# Side-Chain Substitutions in a Minibinder for YbeY

The target was the endoribonuclease YbeY from Alphaproteobacteria.

Target sequence: MPPITPPLEIAVIRNADDWPDHFDALAEKAVLAALSGAKPKIKGAAEISVLLTDDAEQRELNAQYRGKDASTNVLSFPQIEPFDPVIGILGDITLARETLVREAEEQGTSLEDHFTHLVVHGFLHILGYDHLDEDEALEMEGLETQILAGLGIADPYAD

Starting binder sequence: MSEEEKQAADTLEVIGEQMKKTLENAKKNGAEELAKAQEKAQKEFKENEAKLGNAEEAVALILKSRKAISTIRISLMLQLAR

Modelled complex:
Amino acid sequence: MPPITPPLEIAVIRNADDWPDHFDALAEKAVLAALSGAKPKIKGAAEISVLLTDDAEQRELNAQYRGKDASTNVLSFPQIEPFDPVIGILGDITLARETLVREAEEQGTSLEDHFTHLVVHGFLHILGYDHLDEDEALEMEGLETQILAGLGIADPYAD
Amino acid sequence: MSEEEKQAADTLEVIGEQMKKTLENAKKNGAEELAKAQEKAQKEFKENEAKLGNAEEAVALILKSRKAISTIRISLMLQLAR
Repeated sequence: MPPITPPLEIAVIRNADDWPDHFDALAEKAVLAALSGAKPKIKGAAEISVLLTDDAEQRELNAQYRGKDASTNVLSFPQIEPFDPVIGILGDITLARETLVREAEEQGTSLEDHFTHLVVHGFLHILGYDHLDEDEALEMEGLETQILAGLGIADPYAD
Repeated sequence: MSEEEKQAADTLEVIGEQMKKTLENAKKNGAEELAKAQEKAQKEFKENEAKLGNAEEAVALILKSRKAISTIRISLMLQLAR
């Protein structure tokens, strides 16, 4: 039997028109790099959605699902329990364009590199990684740095 | 059953369960148009699943169904947020 199933498909959904077209491929590259670096157990074909949106929609989502009346850069909505095997629809990652643009300018990084970092960050949350205590934070940030280095992106946690 | 056929079957089962949860959520929250769209997608998925003759066809069905399912899920999330 030929191998015909990719391990993970990325569904990019655009709710804000100002995202340049190349961000679709960039999202796919970021997710696949994070999958390769995190090496979760894969049980079958899987999908993740990436919603390219704006501050207004992100604020609504943050208020409804996190109880915070503010926009935020990235939100993750897992459909699996932490560290479950990868199979089926894994969840959704949402990104707010205006916030990402502002943050990239403030940090002196390209929008593309900042976006890539936040998609990687969001995907690791989908898998179950968190930073609720120091040990978890060091593990997650170390993995992010390793994944980003493989993509040629500077360590976002460096001083 | 080959490993590929088992993976496809497991994936179809998970997707079917996720479609049921999405439909229940849409109905519970009174999202009538999204519930109708989900019911239609679920019926089409079940009809195509019943016609499958091999793992390659199962993979094609999974790929065809994914973006539509994710779009309905995102639309429901946004509708509930408003």

All structures and effects described here were computed from predicted complexes rather than measured.

## 1. T11->I

T11, in the binder's first helix, hydrogen-bonded to the backbone of target A45 and rested against A45 and I87. In the T11->I variant, the binder's predicted hold on the target was weaker, so the starting sequence remained the working design. The variant could not be placed reliably. Isoleucine has no hydroxyl, and losing the hydrogen bond was a likely cause.

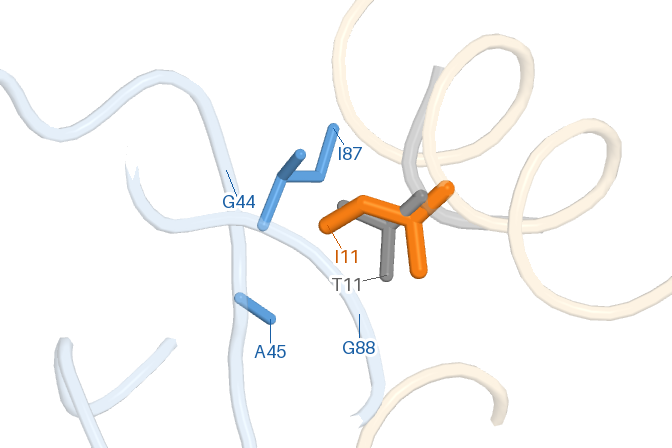
T11->I overlaid on the earlier pose, with the old side chain gray, the new one orange, and target G44, A45, I87 and G88 blue. Each close-up shows one of several predicted models, with close polar atoms joined by dashes; only those that persist from model to model count as bonds in the text.

## 2. T71->E

T71, in the binder's third helix, only grazed target I13. T71->E was predicted to be affinity-enhancing and entered the working design. The glutamate found no consistent partner, and binder R66 lost its packing against target E9. These contacts did not explain the gain.

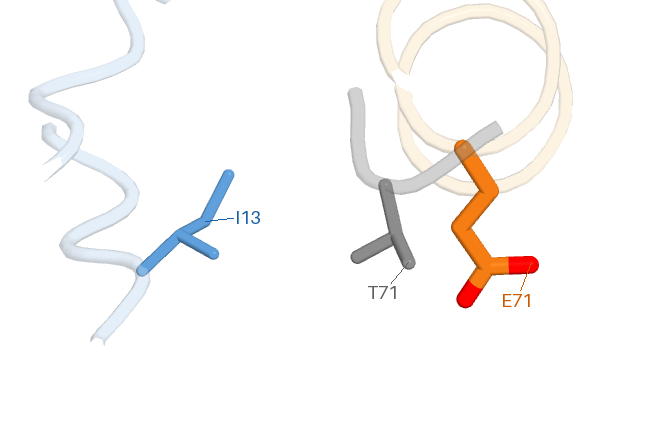
T71->E beside target I13.

## 3. A81->N

A81, at the end of the binder's third helix, nestled against target E60, L61 and Q64. Modeling suggested that A81->N greatly loosened binding relative to the working design, and it was discarded. No dependable pose emerged. The larger, polar asparagine probably fitted poorly against this target helix.

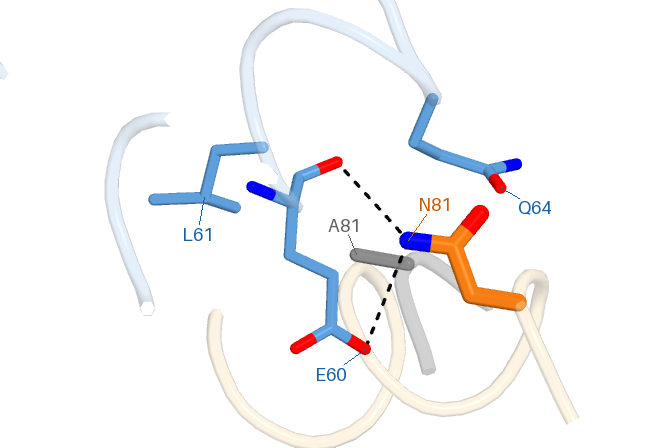
A81->N with target E60, L61 and Q64.

## 4. D10->W

Binder D10, in the first helix, lay against target K43. With D10->W, the predicted hold on the target was far weaker, and aspartate was retained. The variant's placement was uncertain, but a bulky indole may have crowded the site while removing a favorable negative charge near the lysine.

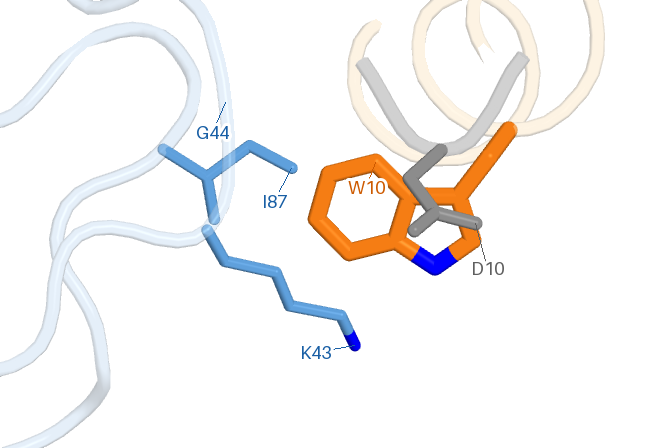
D10->W overlaid on the earlier pose, near target K43, G44 and I87.

## 5. M77->W

M77, in the binder's third helix, contacted target L61, Y65 and F77, and its backbone hydrogen-bonded to Y65. The prediction classed M77->W as strongly affinity-reducing, and it was dropped. Its contacts could not be assigned with confidence. A site that accommodated flexible methionine may have lacked room for rigid, fused rings.

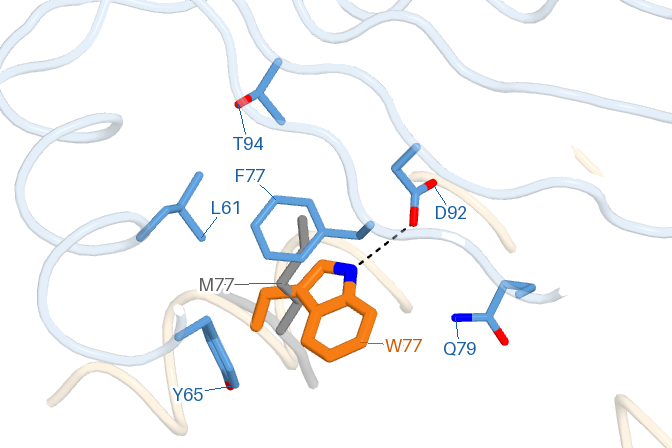
M77->W among target L61, Y65, F77 and their neighbors.

## 6. V14->F

Binder V14, in the first helix, made a hydrophobic contact with target I87. Modeling indicated much looser binding for V14->F than for the working design, which kept its valine. No trustworthy arrangement was obtained, although the ring plausibly demanded more space than this contact offered.

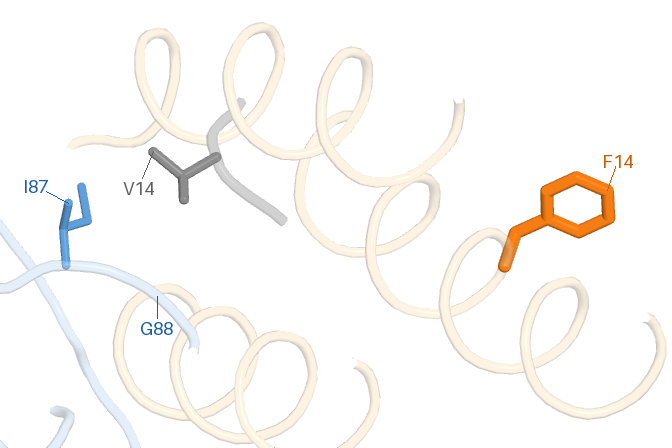
V14->F overlaid on the earlier pose, beside target I87 and G88.

## 7. I74->T

I74, in the binder's third helix, leaned on target I13 in a strand. The I74->T variant had a far weaker predicted hold and was rejected. Its position on the target was unresolved. Threonine kept the branched shape but was smaller and more polar, and probably covered this surface less well.

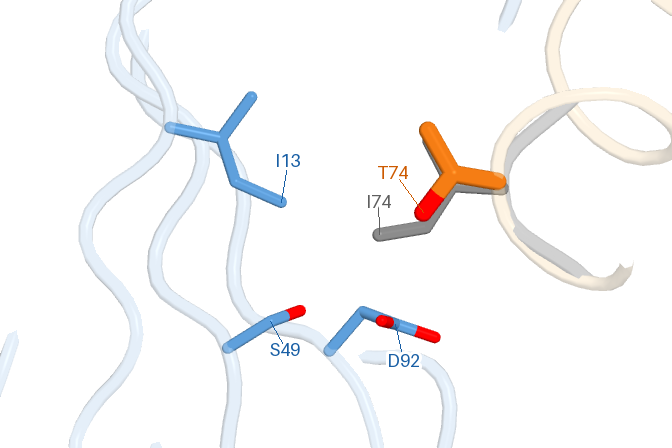
I74->T with target I13, S49 and D92.

## 8. L80->N

L80, late in the binder's third helix, brushed target Q64 and Y65. L80->N was computed to be affinity-reducing and was not kept. Asparagine made the same marginal contacts. Elsewhere, binder E4 and I74 gained contacts with target I4 and D92, respectively, while binder D10 and I69 lost theirs with target K43 and I89. The backbone hydrogen bond from binder M77 to target Y65 also disappeared. Asparagine is a poor helix former and may have altered how the binder was seated.

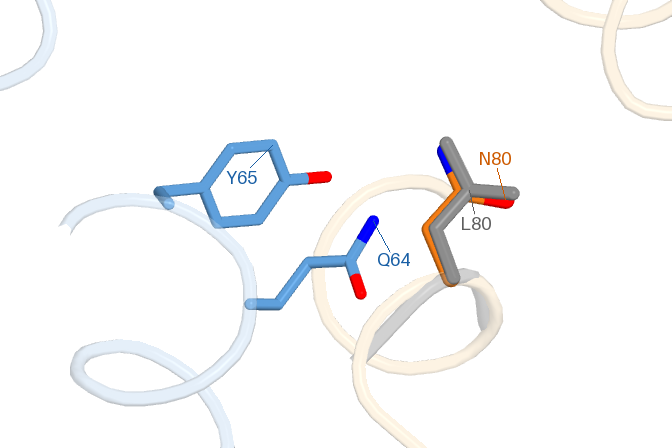
L80->N beside target Q64 and Y65.

## 9. E4->I

E4, early in the binder's first helix, made only glancing contact with target I4. The modeled complex suggested that E4->I tightened binding, and it joined T71->E in the working design. The isoleucine had no persistent target contact, although distant binder I74 now reached target L51. The benefit may have been indirect, but its cause remained unclear.

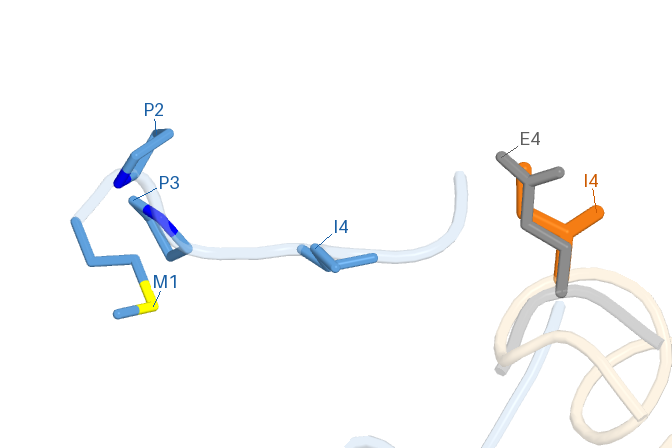
E4->I near target M1, P2, P3 and I4.

## 10. Q7->R

Binder Q7, in the first helix, sat against G44 in a target loop. In the Q7->R variant, the predicted hold was much weaker, so glutamine stayed. Arginine hydrogen-bonded to the backbone of target I42. Binder L63 and I74 gained packing against target E9 and D92, respectively, and binder R82 formed a salt bridge with target E57, but binder D10 lost contact with target K43. A positive charge near that lysine may have cost more than the added contacts supplied.

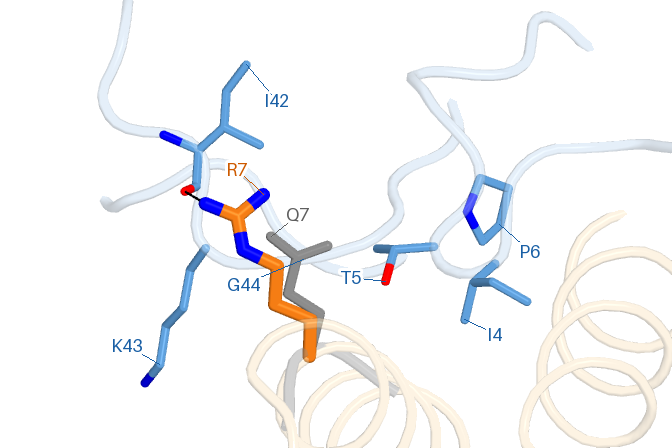
Q7->R with target I42, K43, G44 and nearby residues.

## 11. R66->F

R66, in the binder's third helix, touched target E9 and E47, forming a salt bridge with E47 and a hydrogen bond to the backbone of target A46. R66->F was predicted to be strongly affinity-enhancing and was carried forward. The ring settled against target A45, A46, E47, G88 and I89. Covering this largely nonpolar patch probably outweighed the lost polar interactions, whose value is often limited by competition with water.

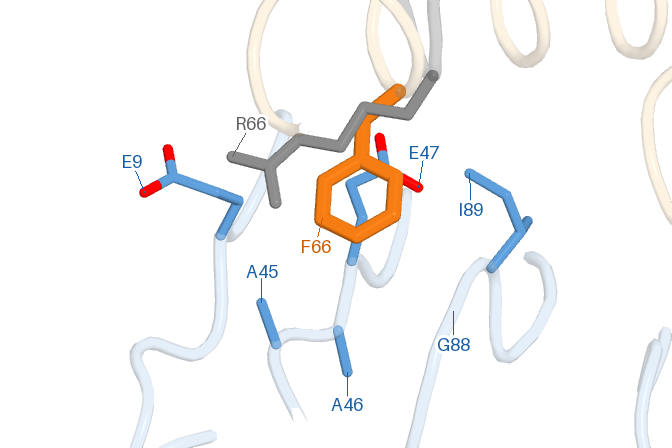
R66->F among target E9, A45, A46, E47, G88 and I89.

## 12. A81->G

Binder A81 still lay against target E60, L61 and Q64. In the modeled complex, A81->G loosened binding relative to the working design, and alanine was retained. Glycine kept only faint contact with target E60 and Q64. Removing the methyl group probably cost both packing and helix stability. Together with the asparagine result, this suggested a site closely matched to alanine.

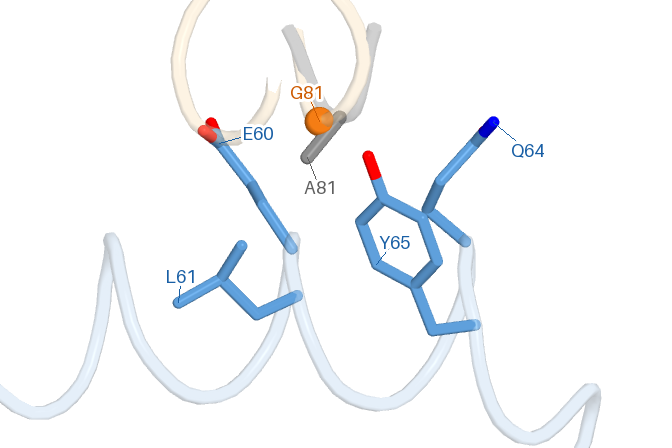
A81->G with target E60, L61, Q64 and Y65.

## 13. R82->M

R82, the binder's C-terminal residue, made only light contact with target E57 and E60 in the working design. With R82->M, the predicted hold was essentially unchanged, and the mutation was not adopted. Methionine merely skimmed target E60. The terminal side chain's charge apparently contributed little, despite the acidic residues nearby.

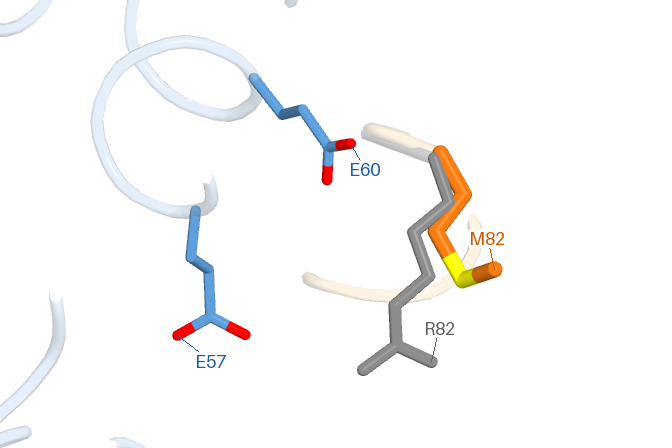
R82->M beside target E57 and E60.

## 14. M77->V

Binder M77 still engaged target L61, Y65 and F77. M77->V was computed to be strongly affinity-reducing and was set aside. Valine preserved the packing and backbone hydrogen bond with target Y65 but no longer reached L61 or F77, and binder I74 switched from target L51 to I13. Since tryptophan had also fared badly, the site seemed to need both reach and flexibility.

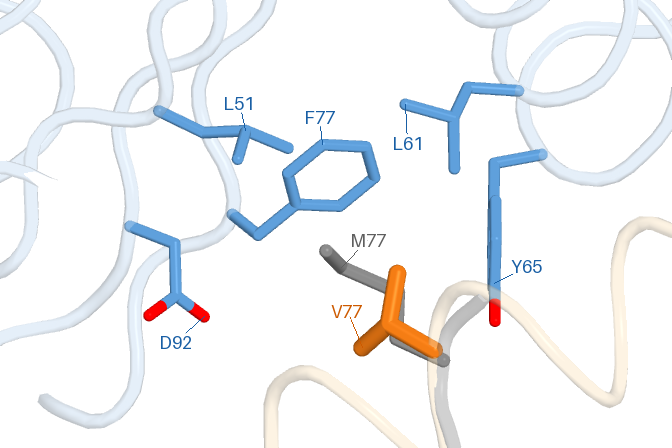
M77->V among target L51, L61, Y65, F77 and D92.

## 15. E3->L

E3, near the start of the binder's first helix, had no lasting contact with the target. Modeling suggested that E3->L left binding about the same, and the working design was not altered. Leucine only brushed target I4, probably burying too little surface to matter.

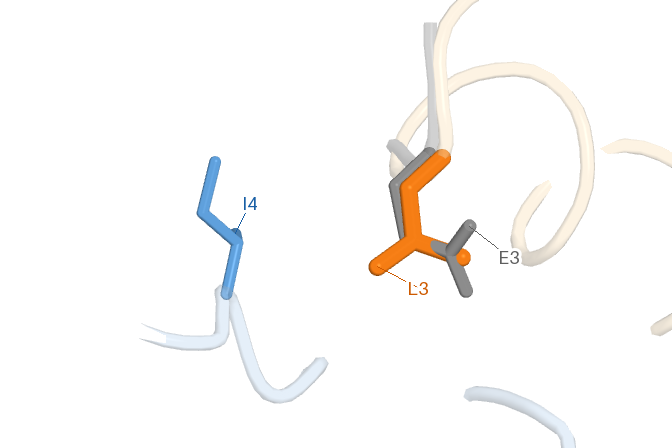
E3->L near target I4.

## 16. R73->F

R73, in the binder's third helix, lay along target Q79 and formed a salt bridge with target D92. The R73->F variant had a far weaker predicted hold, so arginine was kept. Phenylalanine touched both residues but could not pair with the charge, and binder I74 lost contact with target L51. Covering the aspartate without a compensating positive charge was probably costly.

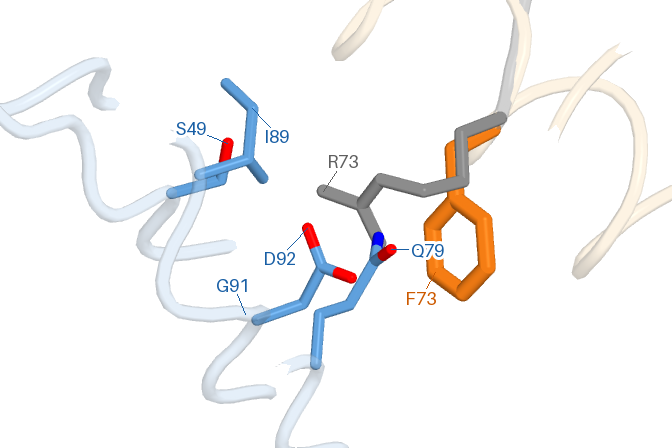
R73->F with target S49, Q79, I89, G91 and D92.

## 17. V14->L

Binder V14 still rested on target I87. The prediction marked V14->L as affinity-reducing, and it was discarded. Leucine kept the same partner, so the contacts alone did not explain the loss. As both leucine and phenylalanine were unfavorable, valine's compact shape may have mattered.

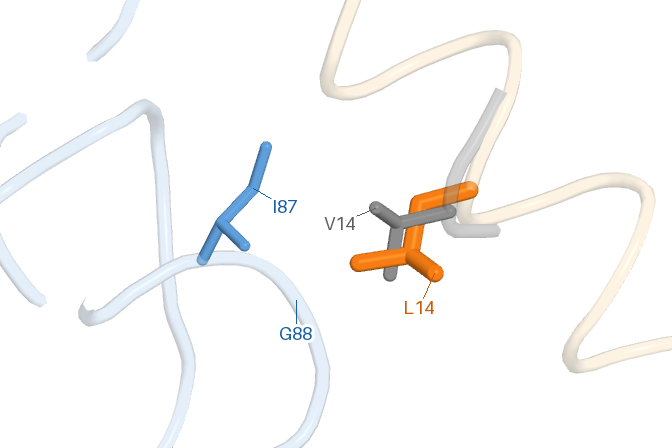
V14->L beside target I87 and G88.

## 18. S70->N

S70, in the binder's third helix, hydrogen-bonded to target E47. The modeled complex suggested that S70->N did not appreciably change binding, and serine remained. Asparagine bonded to the same glutamate, its amide apparently standing in for the hydroxyl.

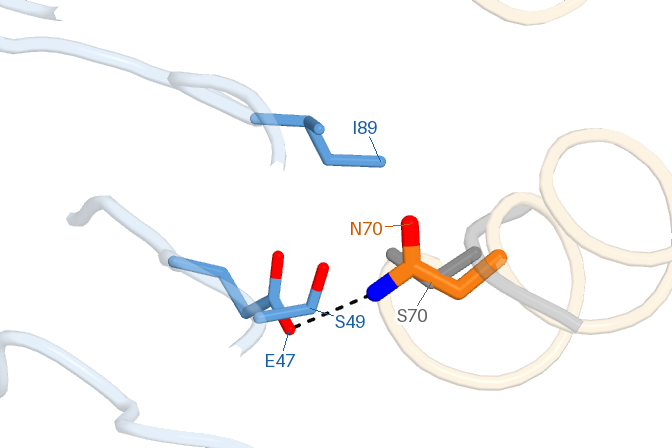
S70->N with target E47, S49 and I89.

## The resulting design and the target's preferences

The best design carried E4->I, R66->F and T71->E. It was predicted to bind far better than the starting binder, and its interface was modeled with confidence.

Final binder sequence: MSEIEKQAADTLEVIGEQMKKTLENAKKNGAEELAKAQEKAQKEFKENEAKLGNAEEAVALILKSFKAISEIRISLMLQLAR

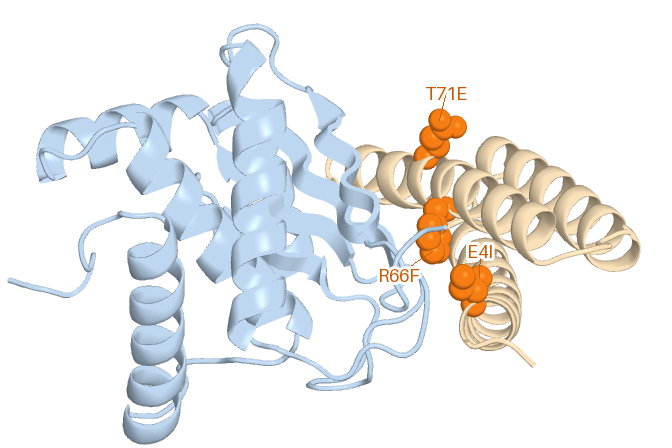
The final complex, with the target pale blue, the binder pale orange and the side chains that differ from the start as orange spheres.

The predictions favored an interface carried by two binder helices. On the first, they preferred glutamine at 7 and aspartate at 10 beside target G44 and K43, threonine at 11 for its hydrogen bond to the target A45 backbone, and compact valine at 14 against target I87. Binder Q18 also bonded to the backbone of target I89 but was never varied.

On the third helix, they favored phenylalanine at binder position 66, over the patch around target A45 and I89, and arginine at 73, paired with target D92. Either serine or asparagine served at 70 as a hydrogen-bond donor to target E47. Further along, the preferred binder residues were nonpolar: isoleucine at 74, long and flexible methionine at 77 against target L61, Y65 and F77, and small alanine at 81. Binder L78 contacted target E57 and L61 but went untested. Isoleucine at 4, glutamate at 71 and leucine at 80 were favored despite little direct contact.

The predictions argued against bulkier residues at binder positions 10 and 14, arginine at 7, removal of the hydroxyl at 11 or the charge at 73, a small polar residue at 74, shorter or bulkier side chains at 77, asparagine at 80 or 81, and glycine at 81.